A nanobody against a HAD family hydrolase

The site on this HAD family hydrolase from Hyphomicrobiales poses a mixed chemical problem. A binder has to cover a helical surface rich in aromatic rings while accommodating the charged and polar side chains around it. All structures and binding effects described here come from computation, not measurement.

Target: MPRKVVDTLILDLDNTLFDWFAVWYASFEPIYREILKQTGRAEAEIQAEIQNVHRTRRTSEYTFLLEEIEALADSRQRGDIRAKFRDAIELSRQGRDLNLKLYPSVFRSLWRIKDQGTKIVAYTESMAFYSAYRLKRFGLDGVIDIMFSPEDHDMPSGVSVDSMRRLPEEF

Starting nanobody: QVQLVESGGALVQPGGSLRLSCAASGFTSSMLIFRWYRQAPGKEREWVAGMMQFLGITSYEDSVKGRFTISRDDARNTVYLQMNSLKPEDTAVYYCNVFAGTFYWGQGTQVTVSS

A model of the two together, with the target as the first chain:
Amino acid sequence: MPRKVVDTLILDLDNTLFDWFAVWYASFEPIYREILKQTGRAEAEIQAEIQNVHRTRRTSEYTFLLEEIEALADSRQRGDIRAKFRDAIELSRQGRDLNLKLYPSVFRSLWRIKDQGTKIVAYTESMAFYSAYRLKRFGLDGVIDIMFSPEDHDMPSGVSVDSMRRLPEEF
Amino acid sequence: QVQLVESGGALVQPGGSLRLSCAASGFTSSMLIFRWYRQAPGKEREWVAGMMQFLGITSYEDSVKGRFTISRDDARNTVYLQMNSLKPEDTAVYYCNVFAGTFYWGQGTQVTVSS
């Protein structure tokens, strides 16, 4: 008896299709190092501030981290964060680009499942903006039928799109 | 010099429990990602659990959620995998992994779940 095993495949995006930890590490470490350099503060103090922001915003991928770290308040008032973090942001983007890759065989496996008529539903705890970007970079925007993710955060008061230095304008 | 040494693999009956250990030494970074992987005979190595010390985050592959727990003893620099309600399909060599800009692997420890 031929078996159509599933009409719908439900999968977790992060760490199932790609190595989310590696992407996060490569994109965050240059920023973290620059915060330490610019503030001169103890590592434990900066870690606690970052953890507090991540807890309050309920994400470890918070777009506006540099706008909300108290240790950088003086730099924000002077308006020099973009200049001081320019190289770190570029290293962060490069690290993301190098590590944002599907696990071997994932692309072909998902397309084969899709070609068999299976609907593919993905879920993720990553914010919608990051998740949509990742699917497009993987070439899966025609393969994943539905994606469930948390909603993006609103832009904090006084922050403009032009000041979003850790993300490219398109990301 | 970086070293990862796994221990605790054994033969156990279905429904039983095991605790794997991974002693990690020689790392100088405070930003370490600890992981467990497993590989059954004739299959690709698969991720099981991960822990990011810096963020206090843990994550699990769906088939082990609620049964396995990753944890760390900061004082001993040792990572654990507590495996409960073991099933025959959990039979594999379990590998400790640390990511700190590149991957570091242990030699593996065999877990066998059989009647």

Numbering runs sequentially along each chain, without an antibody scheme. Substitutions are always in the binder, and the residues they contact are the target's. Each variant is built on the best design so far.

Variant 1. Arginine 35 to tyrosine in CDR1 replaces a salt bridge to Asp19, and glycine 101 to proline in CDR3 alters a residue that only grazes Tyr25. The predicted interaction keeps about the strength of the starting design, which stays in place. The tyrosine hydrogen-bonds to Asp19 and lies against Phe21, while the proline meets Tyr25. These contacts may offset the lost charge pair.

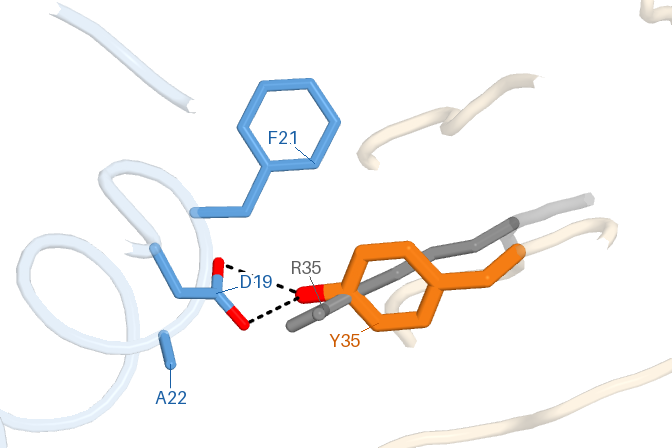
Arginine 35 to tyrosine beside target Asp19, Phe21 and Ala22, with the old side chain gray, the new one orange and target residues blue. Only one of the repeated predictions is pictured each time, with dashes for its possible hydrogen bonds; the text counts only contacts that most of the models share.

Variant 2. Arginine 35 to histidine changes Asp19's partner, and phenylalanine 99 to isoleucine removes a CDR3 ring from Ala22 and Tyr25. Glycine 50 to leucine and glycine 101 to serine add side chains near Phe21 and Tyr25, respectively. The computed result is a setback. No reliable pose emerges, so contacts cannot explain it, though histidine is shorter than arginine and usually uncharged.

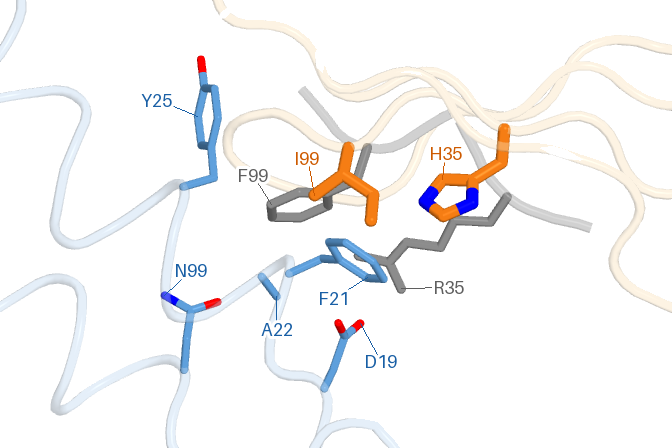
Phenylalanine 99 to isoleucine and arginine 35 to histidine near target Asp19, Phe21, Ala22 and Tyr25.

Variant 3. Isoleucine 33 to methionine changes a CDR1 residue resting on Phe21 and Tyr25, while arginine 35 to isoleucine replaces the group paired with Asp19. This binder is predicted to underperform the starting design. Its placement is again uncertain, but isoleucine can offer a carboxylate neither a charge nor a side-chain hydrogen bond.

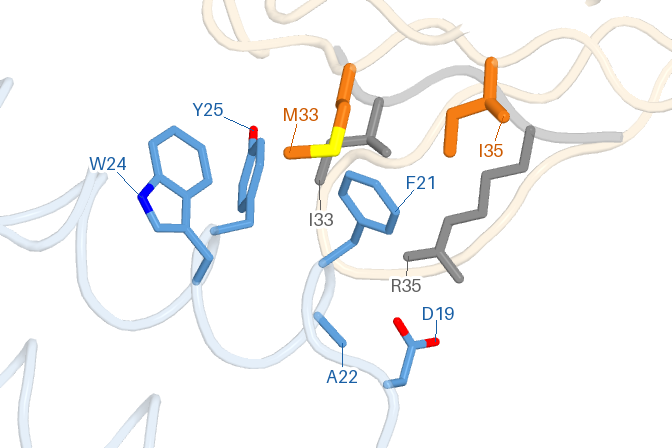
Isoleucine 33 to methionine and arginine 35 to isoleucine near target Asp19, Phe21 and Tyr25.

Variant 4. Leucine 32 to valine shortens a CDR1 residue with no consistent contact, and leucine 55 to phenylalanine enlarges a CDR2 residue lying on Trp24. The modelled interaction gains strength, making this the best design so far. The ring reaches Trp24, Phe28, Tyr32, Gln47 and Ile50, taking over Ile50 from the binder's Phe54. Since the valine only brushes Tyr25, fuller hydrophobic packing is the likelier cause, though the substitutions are not tested separately.

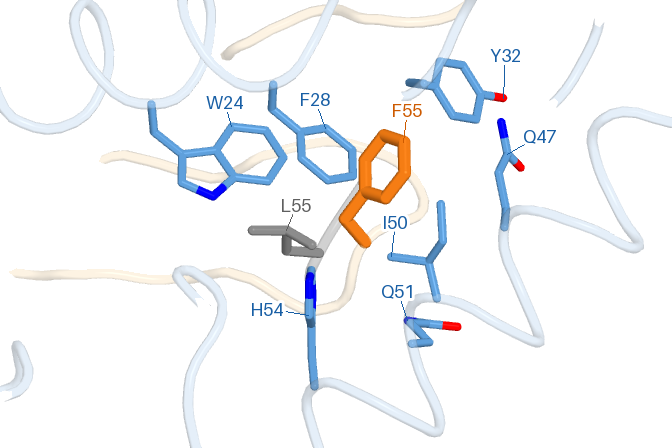
Leucine 55 to phenylalanine among target Trp24, Phe28, Tyr32, Gln47 and Ile50.

Variant 5. Serine 29 to aspartate puts a charge in CDR1, where serine hardly reaches Tyr25 and Arg33. Isoleucine 33 to methionine is tried again over Phe21 and Tyr25. The prediction is an improvement, and both are carried forward. Aspartate forms a salt bridge with Arg33, methionine keeps the aromatic contacts, and the binder's Ser30 gains a hydrogen bond to Tyr32. The charge pair may help, and methionine's acceptability here casts suspicion on the loss of arginine in variant 3.

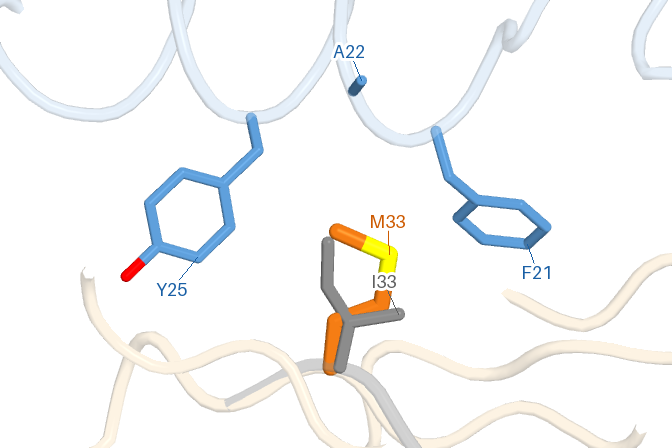
Isoleucine 33 to methionine beside target Phe21, Ala22 and Tyr25.

Variant 6. Aspartate 29 to serine removes Arg33's partner, and methionine 31 to phenylalanine changes a residue spanning Tyr25, Phe28, Glu29, Tyr32 and Arg33. Valine 32 to glycine and methionine 33 to valine shrink residues near Tyr25, the latter also on Phe21. The variant is expected to bind far less well than the best design so far. The ring keeps most of methionine's partners but loses Arg33 and the backbone hydrogen bond to Tyr25. A rigid ring may fit poorly, although the missing salt bridge and a looser loop could also contribute.

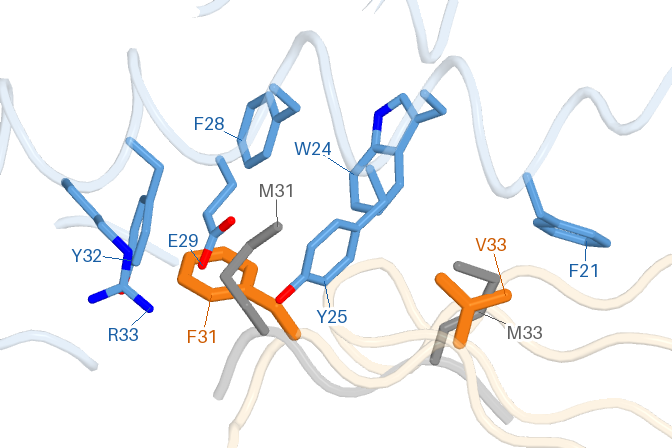
Methionine 31 to phenylalanine and methionine 33 to valine against target Phe21, Tyr25, Phe28 and Tyr32.

Variant 7. Phenylalanine 54 to glutamine changes a CDR2 residue that rests on Gln47 and bonds through its backbone to Gln51. Isoleucine 57 to proline alters one touching Trp20, Phe21, Trp24 and Ser60. The predicted interaction loses much of its strength, with no dependable pose to show why. Proline restricts the backbone and could distort the loop.

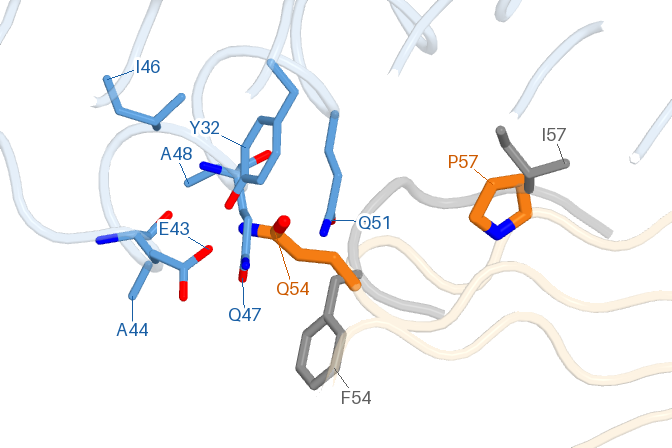
Isoleucine 57 to proline and phenylalanine 54 to glutamine, overlaid on the earlier design's pose, with target Tyr32, Gln47 and Gln51.

Variant 8. Aspartate 29 to serine again removes Arg33's partner, while methionine 31 to leucine and methionine 33 to valine alter the packing around Tyr25. Phenylalanine 55 to leucine withdraws the ring from Trp24, Phe28, Tyr32, Gln47 and Ile50. The calculation gives a large setback. Leucine at 31 keeps most contacts, but valine loses Tyr25, and leucine at 55 shifts toward Trp20 and Ser60. The binder's Phe54 partly fills the vacated space, apparently without making up for these losses.

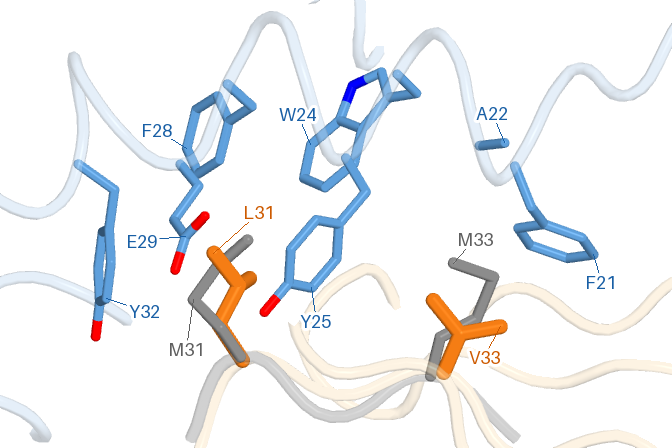
Methionine 31 to leucine and methionine 33 to valine beside target Phe21, Trp24, Tyr25 and Phe28.

Variant 9. Methionine 33 to leucine and methionine 52 to tryptophan change residues on Phe21 and Tyr25, the latter also on Trp24. Glycine 50 to asparagine and glycine 56 to glutamate add CDR2 side chains near Phe21 and Gln51, respectively. This binder is predicted to fall far short of the best design so far. Without a trustworthy pose, crowding by the added bulk is only a guess.

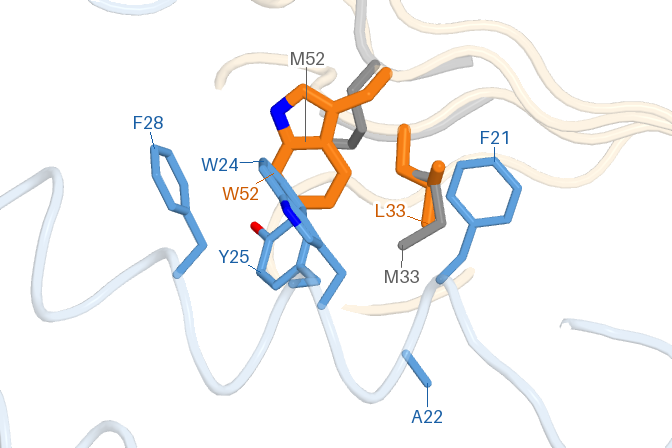
Methionine 52 to tryptophan and methionine 33 to leucine, overlaid on the earlier design's pose, with target Phe21, Trp24 and Tyr25.

Variant 10. Methionine 31 to valine shortens the residue spanning Tyr25 to Arg33, and methionine 51 to tyrosine enlarges one that scarcely meets Phe21. Phenylalanine 54 to isoleucine and phenylalanine 55 to isoleucine remove the rings on Gln47 and around Trp24 and Phe28. The modelled interaction weakens sharply. Valine makes no lasting contact, position 55 loses Phe28, and CDR1's polar links to Arg33 and Glu43 disappear. The shorter side chains probably leave the helices poorly covered.

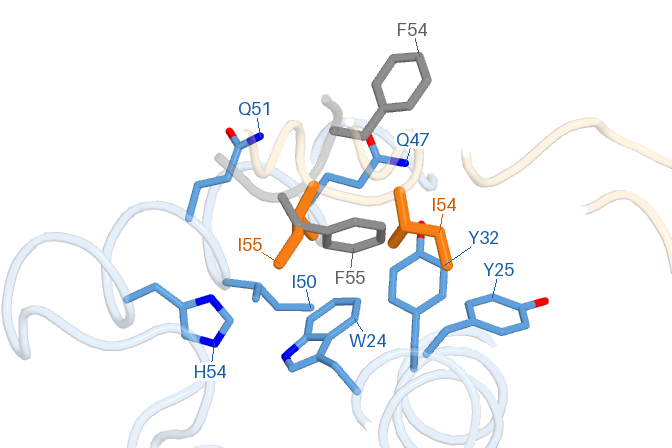
Phenylalanines 54 and 55 to isoleucine near target Trp24, Tyr32, Gln47, Ile50 and His54.

Variant 11. Phenylalanine 55 to methionine replaces the ring among Trp24, Phe28 and their neighbors, and phenylalanine 99 to methionine replaces the one on Tyr25. The computed outcome is a large setback. Position 99 still meets Tyr25, whereas position 55 retains only Trp24 and Ile50. That suggests a flexible chain cannot fill this space as a flat ring does.

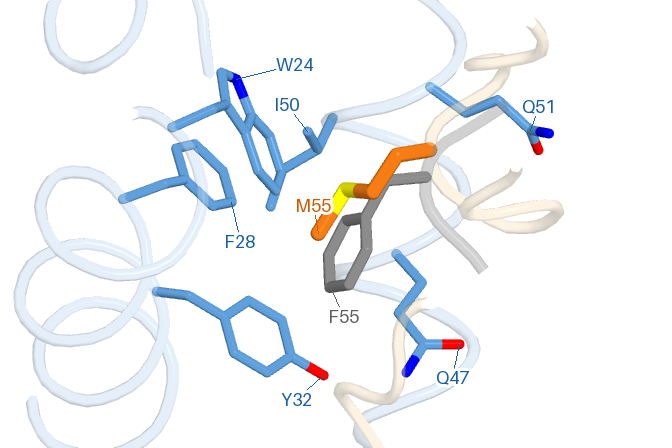
Phenylalanine 55 to methionine among target Trp24, Phe28, Tyr32 and Ile50.

Variant 12. Methionine 33 to isoleucine and methionine 52 to isoleucine change residues on the Phe21 and Tyr25 surface. Phenylalanine 54 to isoleucine and phenylalanine 99 to isoleucine replace rings on Gln47 and Tyr25, respectively. This binder is predicted to outperform the best design so far and takes its place. Position 33 adds Trp24, 52 trades Tyr25 for Trp20, 54 adds Tyr32, and 99 adds Phe21 and Ala22. Compact branched side chains seem to fit well here, though none can be credited alone.

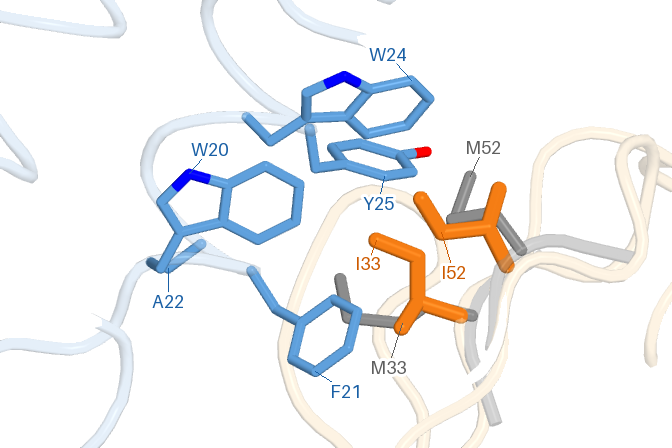
Methionines 52 and 33 to isoleucine against target Trp20, Phe21, Trp24 and Tyr25.

Variant 13. Serine 30 to tyrosine replaces a CDR1 hydrogen bond to Glu43. Phenylalanine 55 to histidine changes the ring contacting Trp24, Phe28, Gln47, Ile50, Gln51 and His54. The predicted interaction loses strength. Tyrosine settles against Tyr32, Arg33, Leu36 and Glu43, but histidine keeps only Gln51. The smaller, polar ring probably suits the hydrophobic surface poorly.

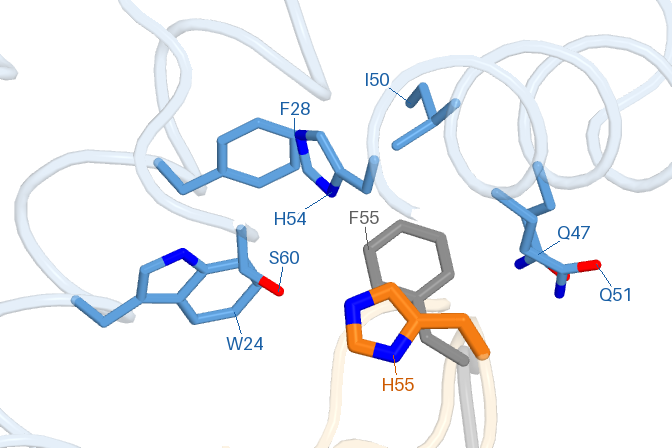
Phenylalanine 55 to histidine near target Trp24, Phe28, Ile50 and Gln51.

Variant 14. Aspartate 29 to glutamine neutralizes a residue paired with Arg33 but also close to the like-charged Glu29. Serine 30 to arginine changes Glu43's partner. The change is computed to be neutral and is not kept. Glutamine merely skims Tyr25, while arginine forms a salt bridge with Glu43, so one charge pair may stand in for another.

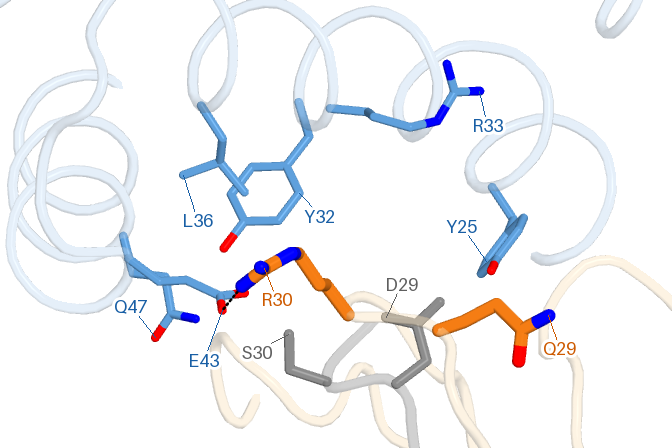
Serine 30 to arginine and aspartate 29 to glutamine near target Tyr25, Arg33 and Glu43.

Variant 15. Serine 30 to leucine removes the hydroxyl bonded to Glu43, and isoleucine 54 to threonine alters a residue on Tyr32 and Gln47. This binder is expected to match the best design so far, which stays. Threonine keeps those partners, and leucine lies against Tyr32, Arg33 and Leu36. The binder's Asp29 loses both its salt bridge and its repulsive neighbor, so packing may compensate for polar contacts here.

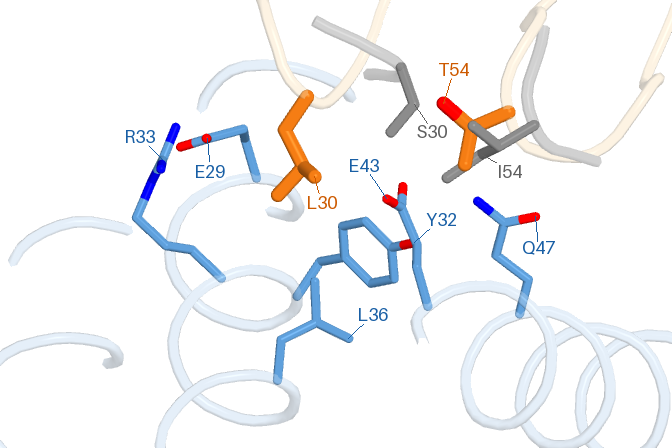
Serine 30 to leucine and isoleucine 54 to threonine near target Tyr32, Arg33, Leu36 and Gln47.

The best design overall is variant 12, which also carries substitutions from variants 4 and 5. It has a confidently modelled interface and is predicted to bind far better than the start.

Final nanobody: QVQLVESGGALVQPGGSLRLSCAASGFTDSMVIFRWYRQAPGKEREWVAGMIQIFGITSYEDSVKGRFTISRDDARNTVYLQMNSLKPEDTAVYYCNVIAGTFYWGQGTQVTVSS

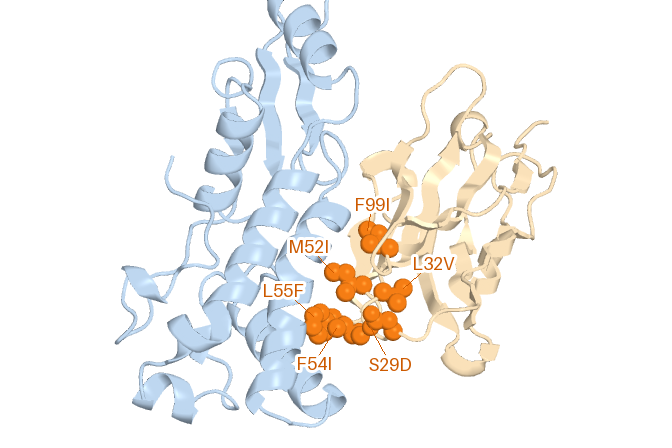
The final complex, with the target pale blue, the binder pale orange and side chains that differ from the start as orange spheres.

The predictions favor close hydrophobic packing over the target's aromatic helix. In the binder, that means phenylalanine at 55 against Trp24, Phe28 and Ile50, methionine at 31 reaching from Trp24 to Tyr32, and isoleucines at 33, 52 and 99 around Phe21. Position 35 appears to need a long hydrogen-bond donor for Asp19, either arginine or tyrosine. Positions 29 and 30 accept several ways of engaging the region around Arg33 and Glu43, and 54 takes isoleucine or threonine.

Because substitutions always come in groups, the cautions are inferences. The predictions argue against smaller or more polar residues at 55, replacing methionine at 31, histidine or isoleucine at 35, proline at 57, and added bulk at 50 and 52.